Designing a minibinder against the flagellar export chaperone FlgN

The binder covers a long helical surface of FlgN from a Calditrichota bacterium, where leucines, valines and methionines lie among polar and charged side chains. All structures and binding outcomes here are computed predictions, not assay results.

Target sequence: MPQPHGLLHLLEQRVQLQEDLKSSLSKQQSLLVNNQMTEINEVVGEQLAILETIQEYENAWQQLLLSKFSPEELAMRPLPVTERFSLSETESMQAKRLQDQLKTILKVVAELRETNQLLMNRSLSFIRGLFRSIVDTADSGAVYRKDQKSKAANVLIDRTL

Starting binder, 71 residues: MKKIIKKVLKLFKEQGMPSKEIKKILNKILKKIDKSKSKGEKENYEAQFFLLFSIIVNQLIGPVLKNLANI

Folding the sequences together gives this model.
Amino acid sequence: MPQPHGLLHLLEQRVQLQEDLKSSLSKQQSLLVNNQMTEINEVVGEQLAILETIQEYENAWQQLLLSKFSPEELAMRPLPVTERFSLSETESMQAKRLQDQLKTILKVVAELRETNQLLMNRSLSFIRGLFRSIVDTADSGAVYRKDQKSKAANVLIDRTL
Amino acid sequence: MKKIIKKVLKLFKEQGMPSKEIKKILNKILKKIDKSKSKGEKENYEAQFFLLFSIIVNQLIGPVLKNLANI
Repeated sequence: MPQPHGLLHLLEQRVQLQEDLKSSLSKQQSLLVNNQMTEINEVVGEQLAILETIQEYENAWQQLLLSKFSPEELAMRPLPVTERFSLSETESMQAKRLQDQLKTILKVVAELRETNQLLMNRSLSFIRGLFRSIVDTADSGAVYRKDQKSKAANVLIDRTL
Repeated sequence: MKKIIKKVLKLFKEQGMPSKEIKKILNKILKKIDKSKSKGEKENYEAQFFLLFSIIVNQLIGPVLKNLANI
């Protein structure tokens, strides 16, 4: 069965997409600090495109896993990916390098995201209560939590209306 | 603006986040933009739309980072 994306390619794309997101969030921060609100729409469009691409690669990741493992095998063990795949020594070293890079870049991106959210709260006095409710909401934890969706969104809607 | 809203709703749905509430808010502001009677009023609502939209997209980023961090 052909594999449209290999393991290392998907890991490389995970890292690259986070670098792209870091760059876009950094541009957004500069615009917010300089109060350049009319230019924000391009940056937000960039972020949406990056998020859409991330989702496409996460779907490809799931396809790769399902091509190698049954759903029961996947449910029995959380990853690490390198233990589930038969990798050469070179491939294993590269996969570990990419996973370490990903962990580092995710911390930077998370910090930029949090800072930009605070700056945006400051910039929108008319819906300021809405922004604070979003910031004060516990981490969404949406990794697992489709049904947790309503708390943050309900606060957003109540404050906007 | 419509293409951007469509992308946000698709991503909210894929992350299991409430897309109906977000659609309602964004459409309400778009309606005020359409009903604006002056350039200044329109620009004011457009600025509100883009900043609120930025906050909404910022909310989408959080779950994505958490999912990737669990790897």

Each step changes the parent, the best binder so far, and only improvements are carried forward. Changed residues always belong to the binder.

1. Problem: Pro18 and Glu21 lack steady target contacts, while Gly62 grazes target Arg113. True or false: P18Y+E21Q+G62V would boost predicted affinity. Solution: False; it stays about level. Val62 rests against Arg113, but the pose shifts and binder Asn58 trades one hydrogen bond to that arginine for another, suggesting little net gain.

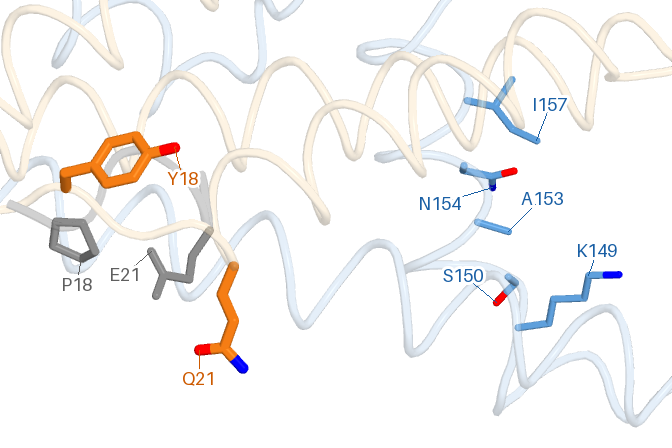
E21Q and P18Y are shown with target Lys149, Ala153 and Ile157, old side chains in gray, new in orange and target residues in blue. Here and below, any dashes link polar atoms that lie close in one sampled model; a bond that most other predictions lack is treated as absent in the text.

2. Problem: Phe50 lies against target Asn41, and Leu65 against target Leu106, Val109 and Ala110. Does F50S+L65E damage predicted binding? Solution: It doesn't; binding improves, and this becomes the parent. In a shifted pose, Ser50 hydrogen-bonds to Asn41, while Glu65 keeps leucine's neighbors and adds a salt bridge to target Arg113. Either polar pairing could explain the gain.

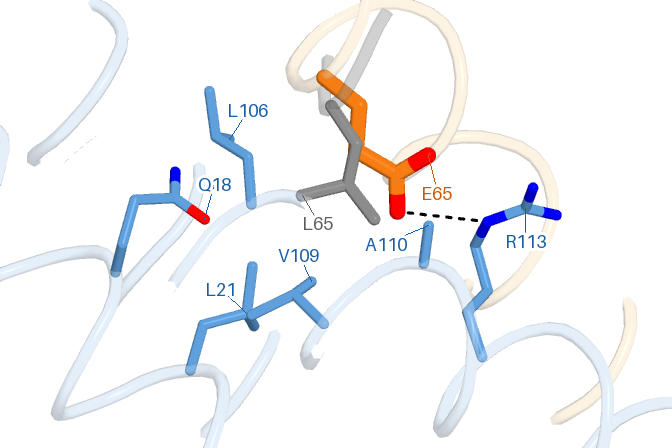
L65E is shown with target Leu106, Val109, Ala110 and Arg113.

3. Problem: Leu68 touches target Arg14, Gln18 and Leu106. Would swapping the parent for the L68I variant improve modelled binding? Solution: No, it's a lateral move. Ile68 meets target Leu102 instead, apparently exchanging one patch for a comparable one.

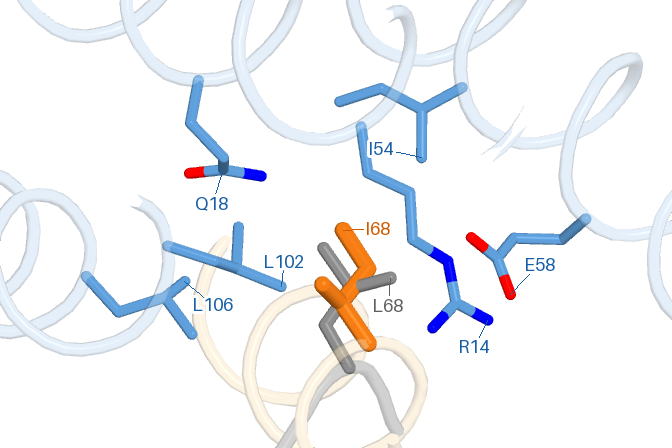
L68I is shown with target Arg14, Gln18, Leu102 and Leu106.

4. Problem: Glu14 brushes target Gln55, and Ser50 hydrogen-bonds to target Asn41. Is it true that E14D+S50P would leave binding unaffected? Solution: No, predicted binding drops. Asp14 contacts Gln55, and Pro50 touches target Ile40 and Asn41 without the hydrogen bond. Proline may also distort the binder's third helix, though neither change is tested alone.

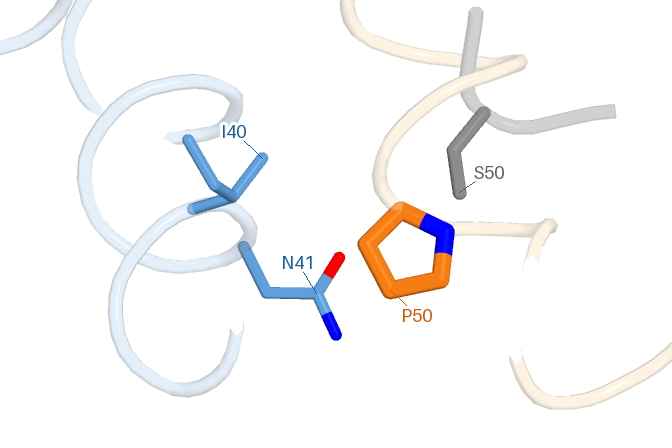
S50P is shown with target Ile40 and Asn41.

5. Problem: Ala47 scarcely reaches target Ile127. True or false: A47D would raise computed affinity. Solution: True, it goes up, and A47D is kept. Asp47 settles against target Met37, and binder Glu65 gains a hydrogen bond to the backbone of target Ala110. The longer side chain's reach may be what helps.

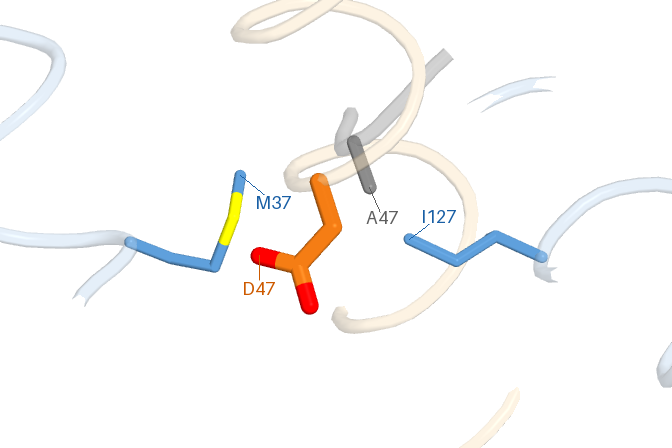
A47D is shown with target Met37 and Ile127.

6. Problem: Ile55, in the third helix, sits against target Met120 and Asn121. Does I55S harm modelled binding? Solution: It does; binding suffers. Ser55 hydrogen-bonds to target Gln117 in a shifted pose, which probably fails to repay the lost hydrophobic contact.

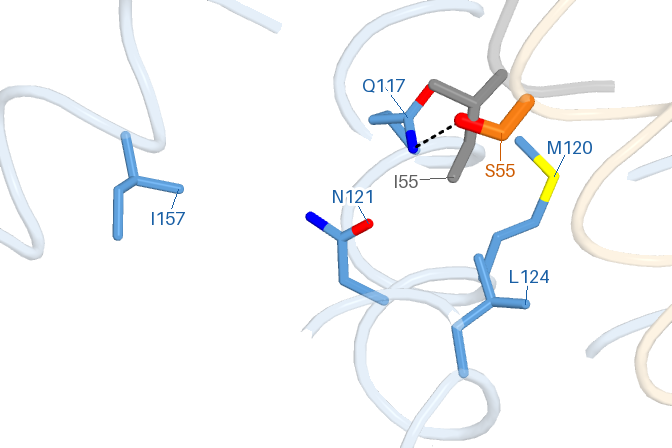
I55S is shown with target Gln117, Met120 and Asn121.

7. Problem: Pro18, in the loop after the first helix, has no stable target contact. Would P18I improve on the parent? Solution: No, it's a large predicted setback. Ile18 finds no partner either, so its contacts offer no explanation. The pose shifts, perhaps through altered loop shape, yet tyrosine is tolerated here in step 1.

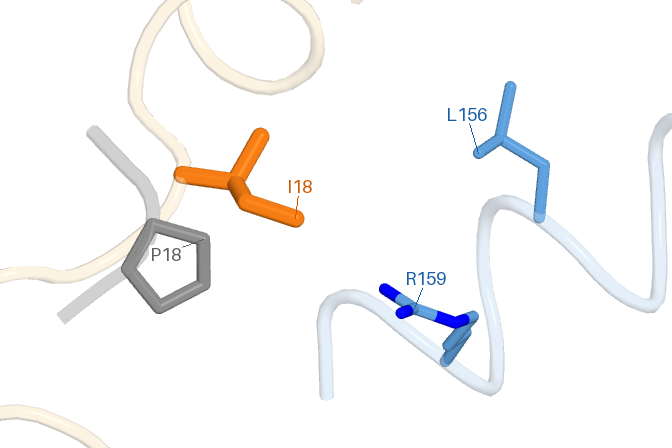
P18I is shown with target Leu156 and Arg159.

8. Problem: Val57 touches target Val44, and Ile61 nestles among target Leu21, Leu25, Leu51 and Arg113. Would V57L+I61K leave binding unaffected? Solution: No, computed binding falls sharply. Leu57 additionally reaches target Gln47, Leu48 and Leu51, but Lys61 only skims Arg113. Placing a charge in a leucine-lined site is the likelier cause, although the larger Leu57 could contribute.

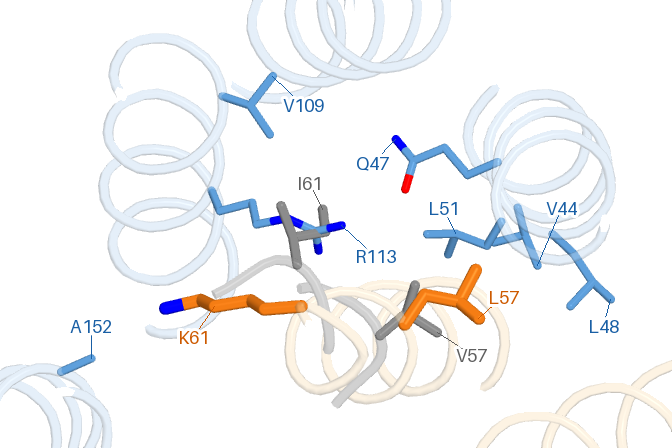
V57L+I61K is shown with target Val44, Leu48, Leu51 and Arg113.

9. Problem: Glu41 grazes target Phe131. True or false: E41Q would boost expected affinity. Solution: False; it stays about level. Gln41 lies more fully against Phe131, and binder Asp47 hydrogen-bonds to target Tyr144, but these additions seem to count for little.

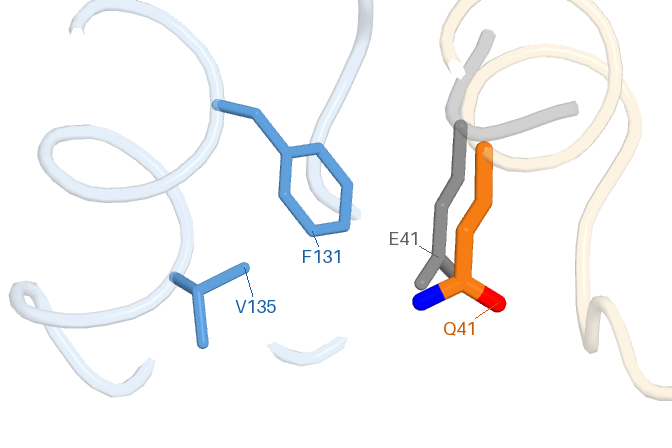
E41Q is shown with target Phe131 and Val135.

10. Problem: Lys7 touches target Leu48 and forms a salt bridge with target Glu52; Leu68 meets target Arg14, Gln18 and Leu106. Does K7R+L68I damage predicted binding? Solution: It doesn't; binding is stable. Arg7 preserves the charge and contacts, and Ile68 again moves to target Leu102, so both look like near-equivalent replacements.

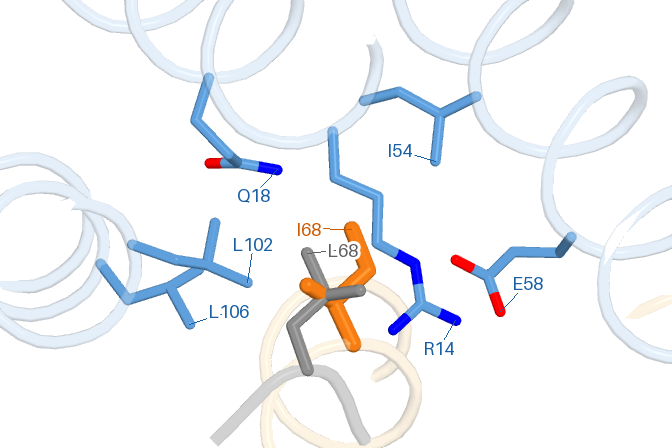
L68I is shown with target Arg14, Gln18, Leu102 and Leu106.

11. Problem: Glu43 has no steady partner, Ser54 brushes target Gln28, Ile40, Val44 and Met120, and Leu68 meets target Arg14, Gln18 and Leu106. Would E43K+S54A+L68V improve modelled binding? Solution: No, it's a sideways move. Lys43 and Ala54 add no contacts. Val68 touches target Glu58, Leu102 and Leu106, and its backbone hydrogen-bonds to Arg14. Binder Glu65 loses target Ala110, so gains and losses may cancel.

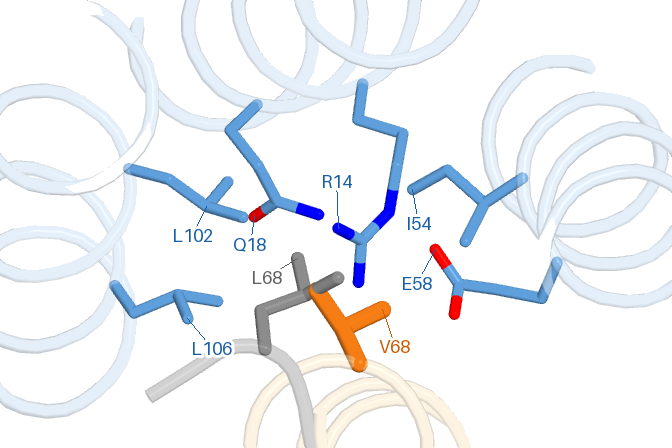
L68V is shown with target Arg14, Glu58, Leu102 and Leu106.

12. Problem: Loop residue Met17 lacks a steady partner, Ile55 touches target Met120 and Asn121, and Leu68 sits as before. Is it true that M17Y+I55K+L68V would leave binding unaffected? Solution: No, predicted binding drops steeply. The variant cannot be placed reliably, so its contacts are unknown. Lysine at hydrophobic position 55 is a plausible cause, but Tyr17 cannot be excluded.

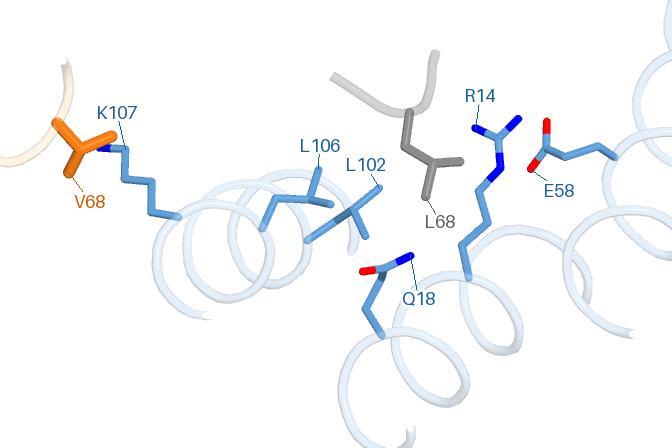
L68V is shown with target Arg14, Gln18 and Leu106, the variant laid onto the parent's pose.

13. Problem: Ile22 makes no lasting target contact, while Asn58 rests against target Arg113 and Met120. True or false: I22L+N58S would boost computed affinity. Solution: False; it goes down. Leu22 remains unengaged, and Ser58 hydrogen-bonds to target Arg113 and Gln117 but leaves Met120. That loss, with the shifted pose, may outweigh the new bonds.

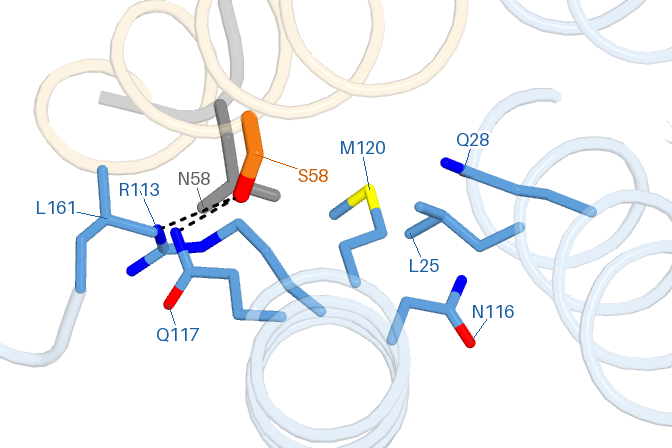
N58S is shown with target Arg113, Gln117 and Met120.

14. Problem: Gln59 lightly touches target Gln117. Does Q59V weaken predicted binding? Solution: It does; binding suffers. Val59 merely grazes target Arg113, and binder Asp47 loses target Met37. A short, branched side chain may suit both the helix and these polar neighbors less well.

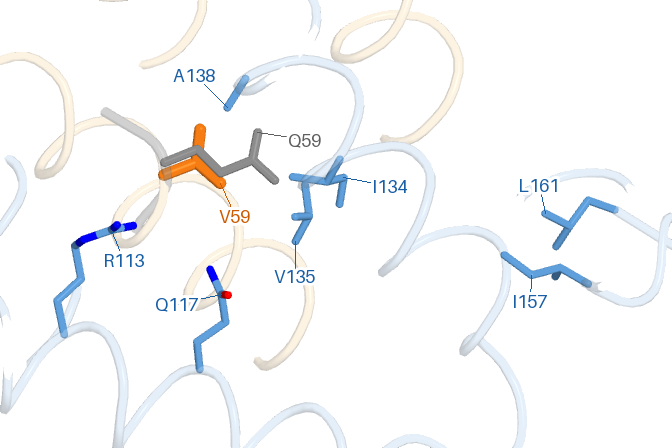
Q59V is shown with target Arg113 and Gln117.

15. Problem: Ile55 contacts target Met120 and Asn121. Would replacing the parent with the I55T variant improve expected binding? Solution: No, it's a setback. Thr55 only brushes target Gln117, Met120 and Leu124. Threonine keeps isoleucine's branching, so hydrophobic bulk appears to be what matters.

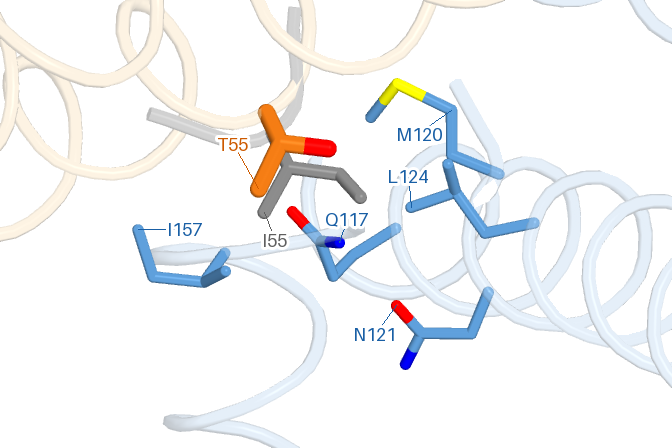
I55T is shown with target Gln117, Met120 and Leu124.

16. Problem: Lys7 and Glu65 form salt bridges with target Glu52 and Arg113 respectively, while Ile56 has no steady partner. Would K7Q+I56V+E65K leave modelled binding unaffected? Solution: Yes, essentially. Gln7 hydrogen-bonds to Glu52, and neither Val56 nor Lys65 holds a contact. New hydrogen bonds from binder Asn58 and Gln59 to Arg113 may compensate, and neither salt bridge looks indispensable.

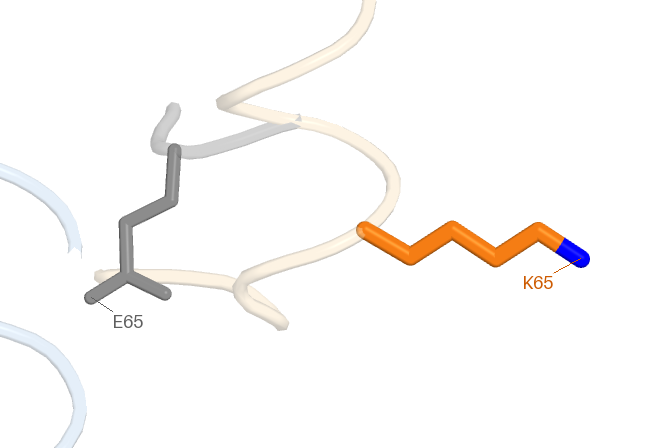
E65K is shown with the parent laid onto the new pose and no target residue near enough to draw.

17. Problem: Glu21 and Lys28, in the second helix, make no consistent target contact. True or false: E21G+K28R would raise predicted affinity. Solution: False; it stays about level. Arg28 reaches target Leu161, at the chain's end, which probably offers little grip.

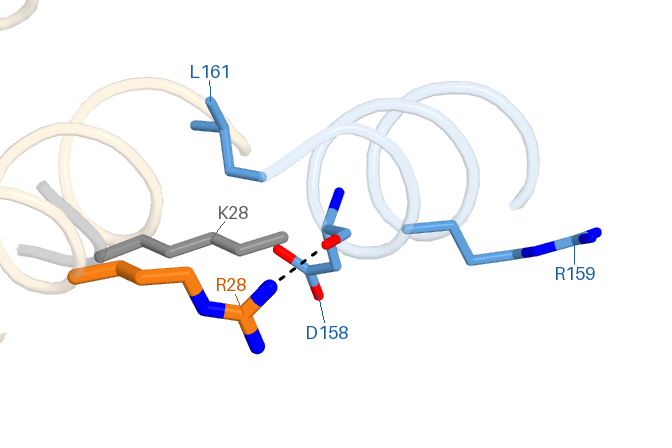
K28R is shown with target Asp158, Arg159 and Leu161, the parent laid onto the new pose.

18. Problem: Ile4 grazes target Leu48, and Glu14 target Gln55. Ile71 touches target Arg14 and Trp61, its backbone hydrogen-bonding to target Gln99. Does I4M+E14R+I71S damage computed binding? Solution: It doesn't; binding improves, and all three are kept. Met4 rests against Leu48, binder Arg14 against Gln55, and Ser71 hydrogen-bonds to target Arg14. Longer first-helix side chains or a polar terminus could be responsible; their shares cannot be separated.

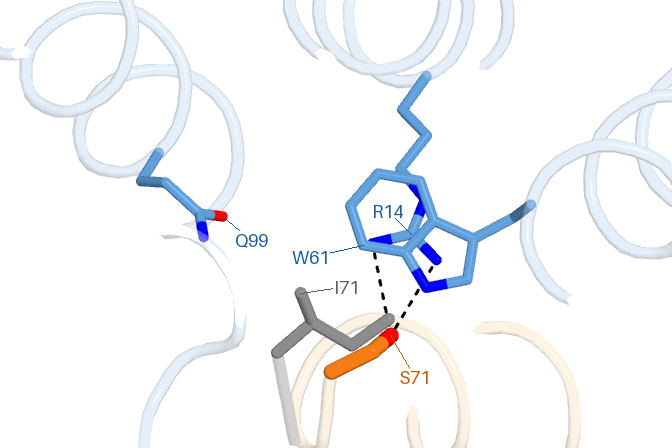
I71S is shown with target Arg14, Trp61 and Gln99.

The best design carries I4M+E14R+A47D+F50S+L65E+I71S and is predicted to bind far better than the start, with a confidently modelled interface.

Final binder: MKKMIKKVLKLFKRQGMPSKEIKKILNKILKKIDKSKSKGEKENYEDQFSLLFSIIVNQLIGPVEKNLANS

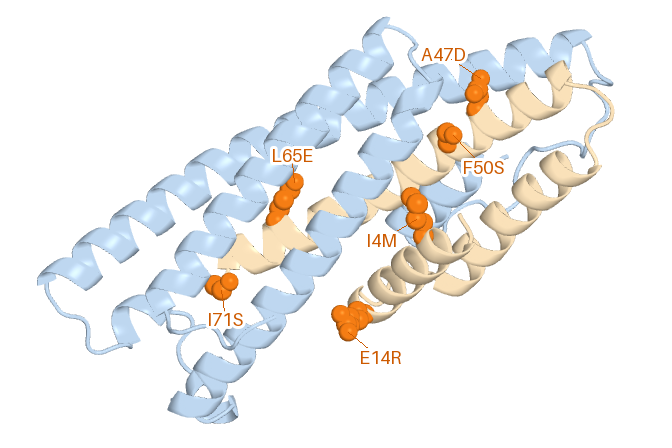
The whole final complex is shown with the target pale blue, the binder pale orange and side chains that differ from the start as orange spheres.

The predictions favor a hydrophobic core on the binder's third helix: Leu51 and Ile55 around target Met120, Phe53 and Val57 on target Val44, and Ile61 among target Leu21, Leu25 and Leu51. They also favor keeping binder Asn58 and Gln59 near target Arg113 and Gln117.

Around that core, they prefer binder Asp47 beside target Met37. Other preferences come only as groups: binder Ser50 and Glu65 pairing with target Asn41 and Arg113, and long side chains at binder positions 4 and 14 together with serine at 71. Binder position 68 accepts leucine, isoleucine or valine.

The predictions disfavor small polar residues at binder position 55, valine at 59 and isoleucine at 18. Less certainly, because other changes accompany them, they argue against lysine at 55 or 61, proline at 50 and serine at 58. Near target Met120, they favor preserving nonpolar contact over adding hydrogen bonds.